The target is an IS4 transposase from Acholeplasma laidlawii, or possibly one domain of it. The site is a largely helical surface, rich in aliphatic and aromatic side chains, with a few polar groups among them.

Target sequence: MFMNEDRLKDEFILSTLNDFVPEEHLVRNITKWVDFSFIYDLTKPYYSDKGRPAIDPLVLFKIPIIKSLFGISSIQRTCEEIHVNVAYRWFINLPFSEKIPDHSTYSKNYTQRFYQTDIYHQIFTNVLNQIIKLLCY

The starting design is a 92-residue minibinder: SEEFLEKVEKAEEENDNEALFELALDRMEEKLESADDDDEDDEEGERIAQLIYFLFLIYGFFNGKDNPGFSKKFKKLYKAVRKRLKKKKKKK

Predicted starting complex, target first:
Amino acid sequence: MFMNEDRLKDEFILSTLNDFVPEEHLVRNITKWVDFSFIYDLTKPYYSDKGRPAIDPLVLFKIPIIKSLFGISSIQRTCEEIHVNVAYRWFINLPFSEKIPDHSTYSKNYTQRFYQTDIYHQIFTNVLNQIIKLLCY
Amino acid sequence: SEEFLEKVEKAEEENDNEALFELALDRMEEKLESADDDDEDDEEGERIAQLIYFLFLIYGFFNGKDNPGFSKKFKKLYKAVRKRLKKKKKKK
Repeated sequence: MFMNEDRLKDEFILSTLNDFVPEEHLVRNITKWVDFSFIYDLTKPYYSDKGRPAIDPLVLFKIPIIKSLFGISSIQRTCEEIHVNVAYRWFINLPFSEKIPDHSTYSKNYTQRFYQTDIYHQIFTNVLNQIIKLLCY
Repeated sequence: SEEFLEKVEKAEEENDNEALFELALDRMEEKLESADDDDEDDEEGERIAQLIYFLFLIYGFFNGKDNPGFSKKFKKLYKAVRKRLKKKKKKK
């Protein structure tokens, strides 16, 4: 008997995140339009040089971008969706071997590290300037 | 285009992000209006529509609802873009 509803759930495949994300996917287009690496320079003053590991700031700030782009109702829901979504993992550069930070860790970073800073406005301004260059040239 | 670049440079010198944003929206609307409705290979029109969508959504998150004037202009442009896309679908 070869009818088993669950047998394909244990299938192994050898592939990369890049292979699973279609070329026309919105996250690929956004990555072509905007270089997010500027976020490392903006956030560097808020991180220590030593001590326990912190969340990658690109991951931290791309979570709300995914939430907005795909109409997800909350940050907690967004983290749950990223956990199982190859395109979202690809967009935030999160390997299959790593877990997305839970909602409480995200909220702590948002409320304690960046709350009274101008960082969010600076991120938007930089993204806008990059898009303006695309529109000029 | 020289007028657009002049306005962008002035807004950058004055650090006027609201002016930069309005210029970007005006330029994107201009490019979208020149797009060929019937051309499947009209990648520029599709790119501009996606850029407007992207800016609309991240503006709300990164600048917050507490800037209602900026948000009102976004909503107006978003409604205009959606109206054009609906009109485009009905023609086809």

The binder's third helix lays L51, F54, I58 and F62 across a hydrophobic patch that includes the target's I30, W33, I65, F124, V127 and I131. Its first two helices cover the end of the target chain, around I132, L135 and C136. Every structure and outcome here comes from computation, not from a lab measurement. Each variant adds binder mutations to the running best, which at first is the starting design.

For L57H, the computed result is much tighter binding to the target. The leucine, on helix 3, rests against the target's S68 and L69. Histidine keeps both contacts and adds hydrogen bonds to the side chain and backbone of S68. The likely benefit is a ring that covers the same surface while giving the serine a polar partner. L57H is carried forward.

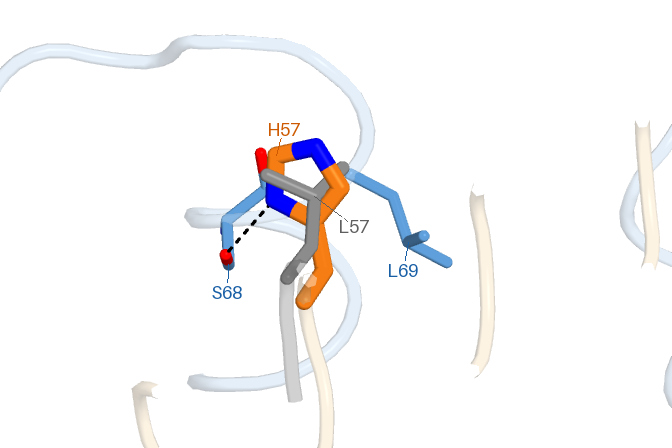
L57H beside the target's S68 and L69, with the old side chain in gray, the new one in orange and target residues in blue. Throughout, dashed lines are the polar contacts of just the one model drawn; only those that persist from model to model count as bonds in the text.

The R27K+F54V variant shows essentially unchanged binding in the prediction. On helix 2, lysine leans on the target's L135 as arginine did. On helix 3, F54 reaches the target's I30, W33, V34, L69, V127 and I131, whereas valine retains only I30. New contacts from the binder's F4, V8 and F21 may compensate, but it is unclear why losing the ring costs so little. Neither mutation is kept.

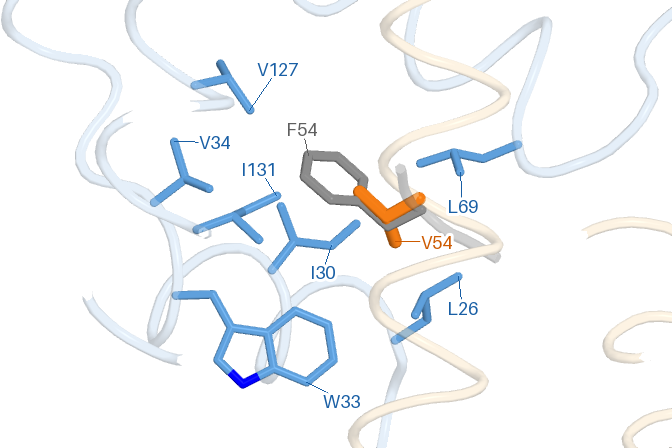
F54V among the target's I30, W33, V34, L69, V127 and I131.

With L20W+R27I, predicted target binding is diminished. Both mutations are on helix 2: tryptophan meets the target's I132 where leucine met L128, and isoleucine preserves the contact with the target's L135. The bulky indole may fit awkwardly, or the β-branched isoleucine may suit the helix less well, but their effects cannot be separated here.

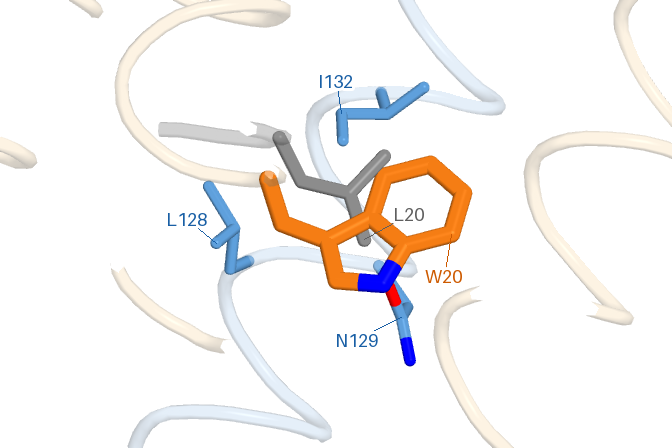
L20W near the target's L128, N129 and I132.

Computationally, the binder carrying E12A+L51M binds comparably to the running best. E12, on helix 1, only grazes the target's N129, so alanine has little to lose. On helix 3, methionine takes over leucine's contacts with the target's W33 and I131, one hydrophobic chain standing in for another. The running best stays as it is.

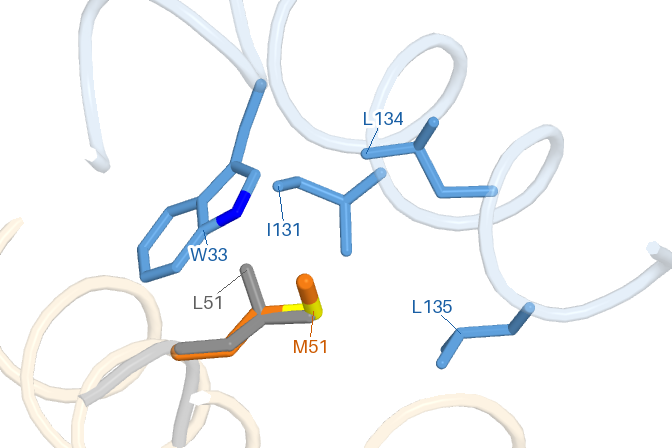
L51M with the target's W33, I131, L134 and L135.

For L51V, the calculation gives essentially unaltered binding. Although shorter than leucine, valine still reaches the target's W33 and I131. Together with the methionine variant, this suggests that the spot accepts hydrophobic side chains of several shapes. Leucine is retained.

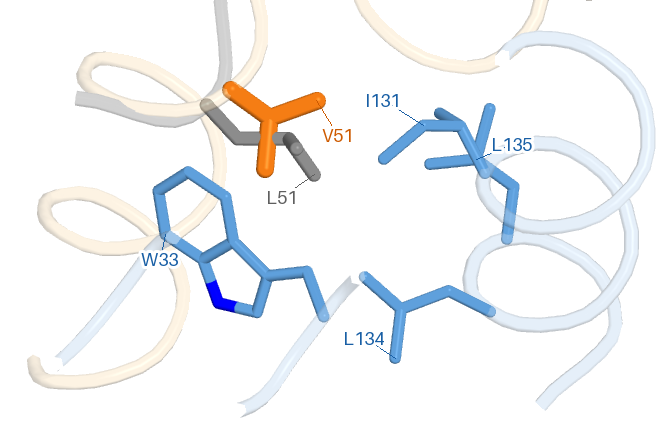
L51V with the target's W33, I131, L134 and L135.

The F21E+F61N variant shows better predicted binding. On helix 2, F21 only brushes the target's F124 and L128, while glutamate settles against both, presumably through its methylene groups. On helix 3, asparagine keeps phenylalanine's contact with the target's P64.

Elsewhere, the binder's E12 gains a salt bridge to the target's K133, and its A24 and F54 reach the target's I132 and F36, respectively. The binder's N17 gives up its hydrogen bonds to the target's H121 and T125. Shedding two large rings may let the helices seat differently, though neither mutation can take the credit alone. Both join L57H in the running best.

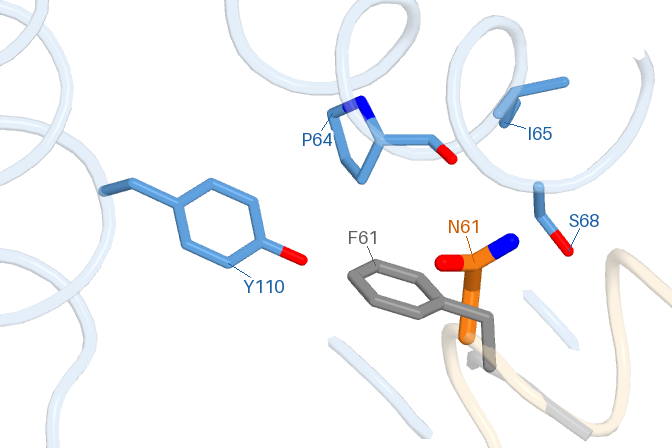
F61N beside the target's P64, I65, S68 and Y110.

With H57A, modelled target binding is diminished. Alanine still touches the target's L69, but loses both the packing and the hydrogen bond that histidine makes with the target's S68. The binder's N61 picks up a hydrogen bond to that serine, which apparently does not replace what the imidazole ring provides.

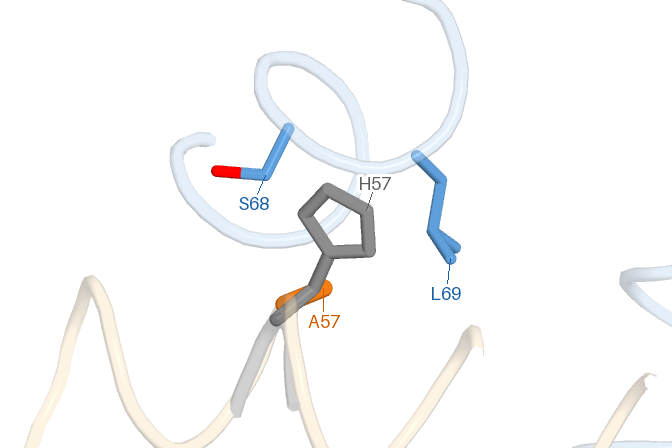
H57A beside the target's S68 and L69.

Computationally, the binder carrying A24I compares unfavorably with the running best. This helix 2 alanine sits against the target's I132, and isoleucine extends to L128 as well. However, the binder's E12 loses its salt bridge, and its L20 and E21 lose the target's I132 and F124, respectively. The larger side chain may act as a wedge, gaining contact at its neighbors' expense.

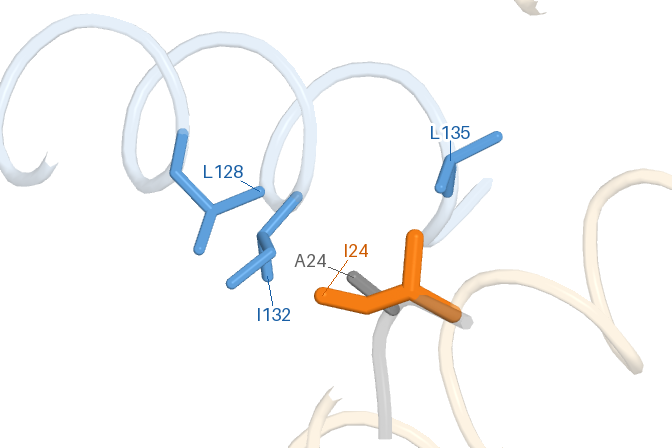
A24I facing the target's L128, I132 and L135.

For E21K, computed binding is about the same. Lysine lies along the target's F124 and L128 just as glutamate does. Tolerance of a charge reversal suggests that these hydrophobic residues mainly use the nonpolar stem that both side chains share. Glutamate stays.

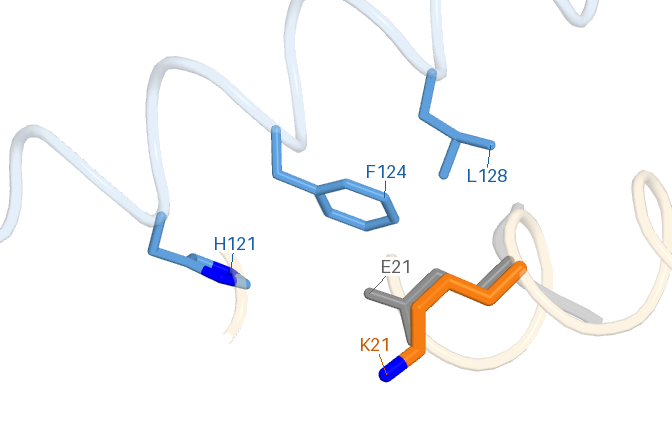
E21K near the target's H121, F124 and L128.

The E12L variant shows no real change in predicted binding. Glutamate's salt bridge with the target's K133 disappears, and leucine rests against the target's N129 instead. The new contact may offset the loss, or the bridge may be worth little, as is common for ion pairs exposed to water. The mutation is not adopted.

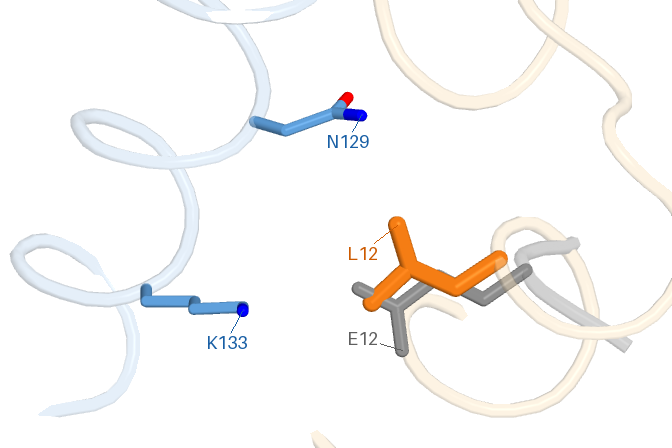
E12L beside the target's N129 and K133.

With L5Q, target binding is expected to be preserved. Leucine and glutamine both touch the target's C136 from helix 1, so this contact near the end of the target chain does not seem to require a strongly hydrophobic partner. The running best keeps its leucine.

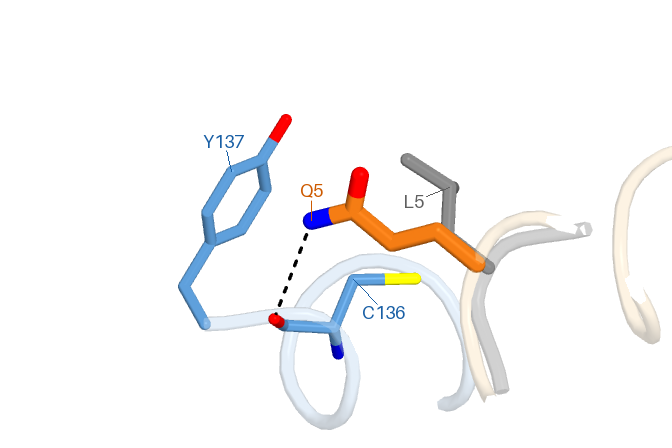
L5Q next to the target's C136 and Y137.

Computationally, the binder carrying R27K+L55A binds less well than the running best. Lysine stays against the target's L135 but lacks arginine's hydrogen bond to that residue's backbone. On helix 3, L55 presses against the target's L128 and I131, whereas alanine only skims F124 and I131. Since R27K was tolerated in an earlier pairing, suspicion falls on the lost leucine, although this variant does not isolate it.

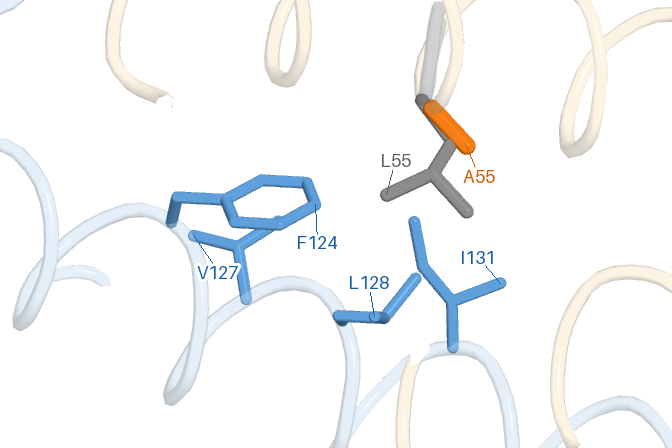
L55A facing the target's F124, V127, L128 and I131.

For S1L, the computed result is weaker binding. The binder's first residue, just ahead of helix 1, forms a hydrogen bond with the backbone of the target's C136. Leucine finds no lasting contact with the target, so the swap probably removes a small polar anchor and offers nothing in return.

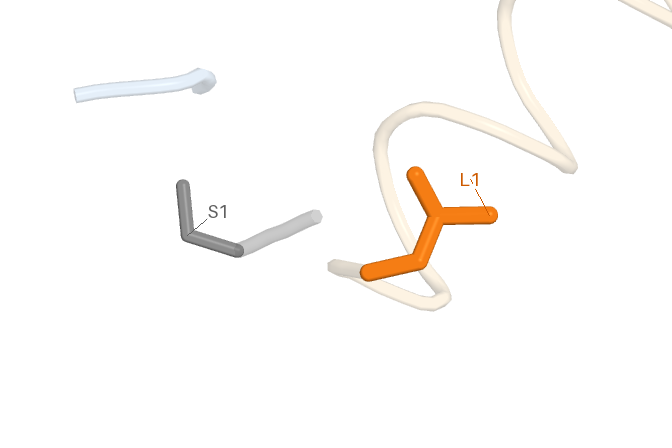
S1L, with the old binder laid onto the new pose and no target residue close enough to be drawn.

The L20V variant shows roughly unchanged binding in the model. Leucine touches the target's I132, while valine touches L128, one turn away on the same target helix. Exchanging one aliphatic contact for another appears to be an even trade, and leucine remains.

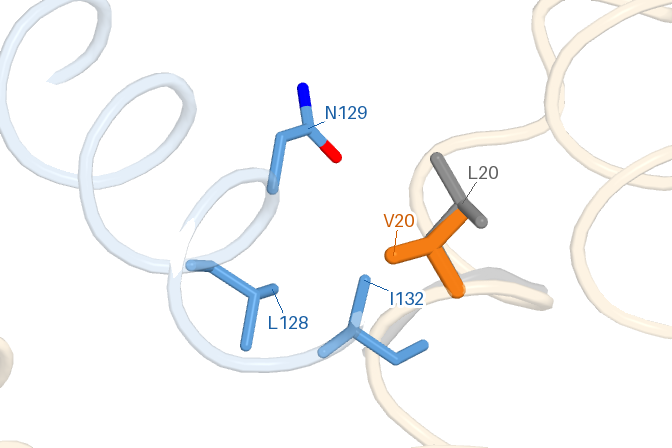
L20V near the target's L128, N129 and I132.

With H57F, predicted target binding is reduced. Phenylalanine covers the target's S68 and L69 as histidine does, but its ring cannot make the hydrogen bond to S68. The binder's N61 again bonds to that serine without rescuing the result. Leucine, alanine and phenylalanine all fall short of histidine, which points to its polar ring nitrogens as the useful feature.

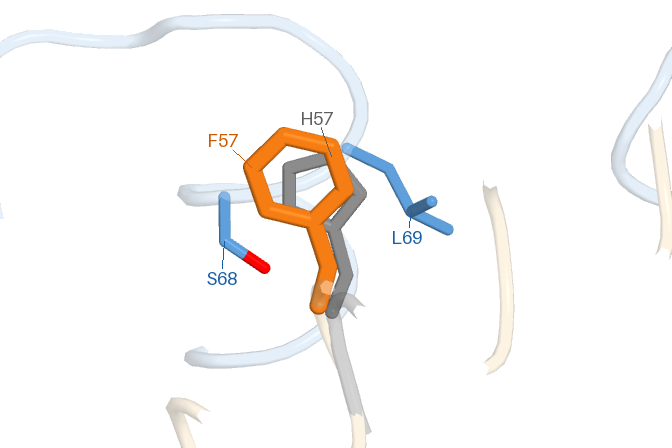
H57F beside the target's S68 and L69.

Computationally, the binder carrying F54Y compares very unfavorably with the running best. Tyrosine holds on to the target's I30, W33 and L69 but loses V34, F36, V127 and I131, and the binder's neighboring L55 also loses the target's I131. A hydroxyl is costly to bury among hydrophobic groups and probably displaces the ring. Valine was tolerated here alongside R27K, so added polarity or length is a likelier cause than lost contacts alone.

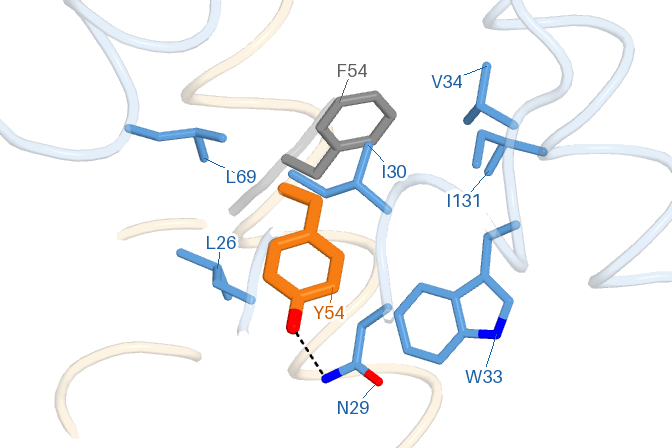
F54Y among the target's I30, W33, V34, L69 and I131.

For L55A alone, the calculation gives weaker binding. Leucine's packing against the target's L128 and I131 shrinks to a glancing contact with I131, likely leaving hydrophobic surface poorly covered. This mutation is thus harmful without R27K, and could account for the earlier result with the pair.

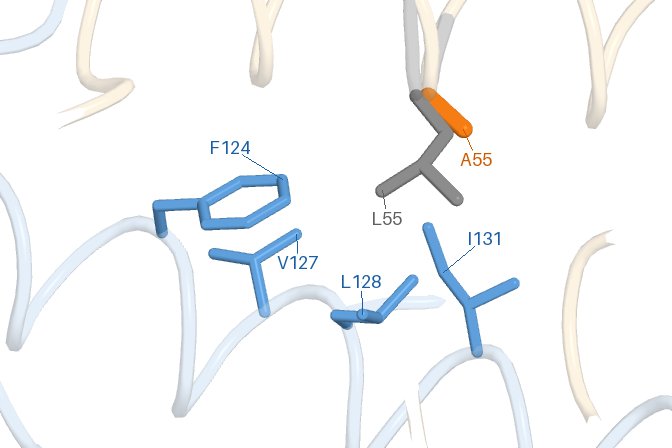
L55A with the target's F124, V127, L128 and I131.

The I58W variant shows far poorer predicted binding. From helix 3, isoleucine fits against the target's I65, F124 and V127. Tryptophan keeps these and adds the target's F36 and I123, but the binder's F54 loses the target's W33 and V34, and its E21 loses the target's F124. As with A24I, extra bulk seems to disturb the packing around it.

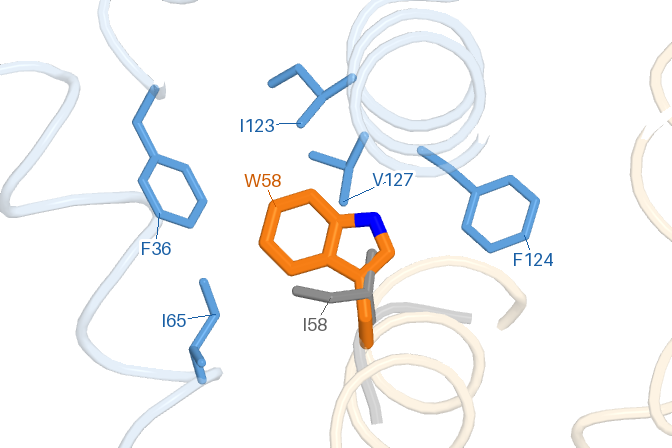
I58W among the target's F36, I65, I123, F124 and V127.

With K31E, modelled target binding is preserved. Lysine, on helix 2, lies against the target's L135, while glutamate hardly reaches it. The binder's V8 meanwhile gains a contact with the target's C136. The lysine has no salt bridge with the target to lose, which may be why reversing its charge matters little. The mutation is not kept.

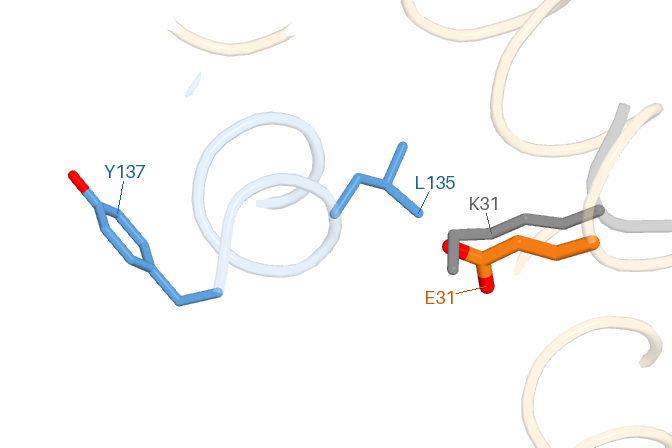
K31E near the target's L135 and Y137.

The best design overall is therefore L57H+F21E+F61N. It is predicted to bind far better than the starting design, and its interface is modelled with confidence.

Final sequence: SEEFLEKVEKAEEENDNEALEELALDRMEEKLESADDDDEDDEEGERIAQLIYFLFHIYGNFNGKDNPGFSKKFKKLYKAVRKRLKKKKKKK

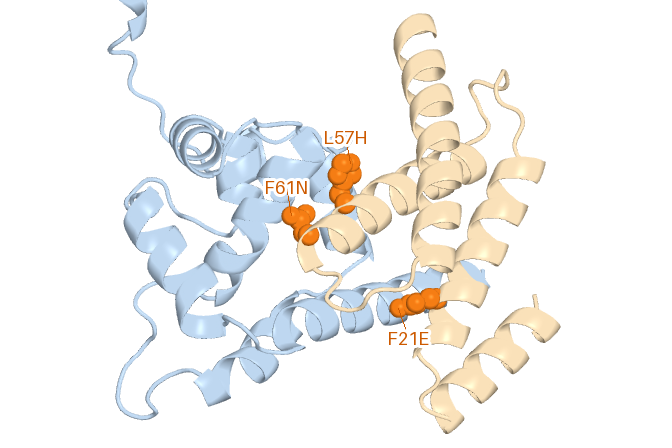
The whole final complex, with the target in pale blue, the binder in pale orange and the binder's changed side chains, E21, H57 and N61, as orange spheres.

Against this target, the predictions favor a closely fitted hydrophobic face on binder helix 3. The binder's F54 sits among the target's I30, W33, V34 and F36, its L55 covers the target's L128 and I131, and its I58 meets the target's I65, F124 and V127. Position 54 does best with a nonpolar side chain, 55 with more reach than alanine, and 58 with less bulk than tryptophan. Beside this face, the clearest single gain comes from histidine at binder position 57, which both covers the target's S68 and hydrogen-bonds to it.

Elsewhere on the binder, the predictions favor a small residue at 24, a serine at 1 to engage the target's backbone, and polar replacements for the phenylalanines at 21 and 61, tested as a pair. Positions 5, 12 and 31 are more forgiving, 21 takes either charge, and 20 and 51 accept a smaller aliphatic group. The changes to avoid are adding a hydroxyl to the ring at 54, crowding 24 or 58, trimming 55 to alanine, and removing the hydrogen-bonding side chains at 1 and 57.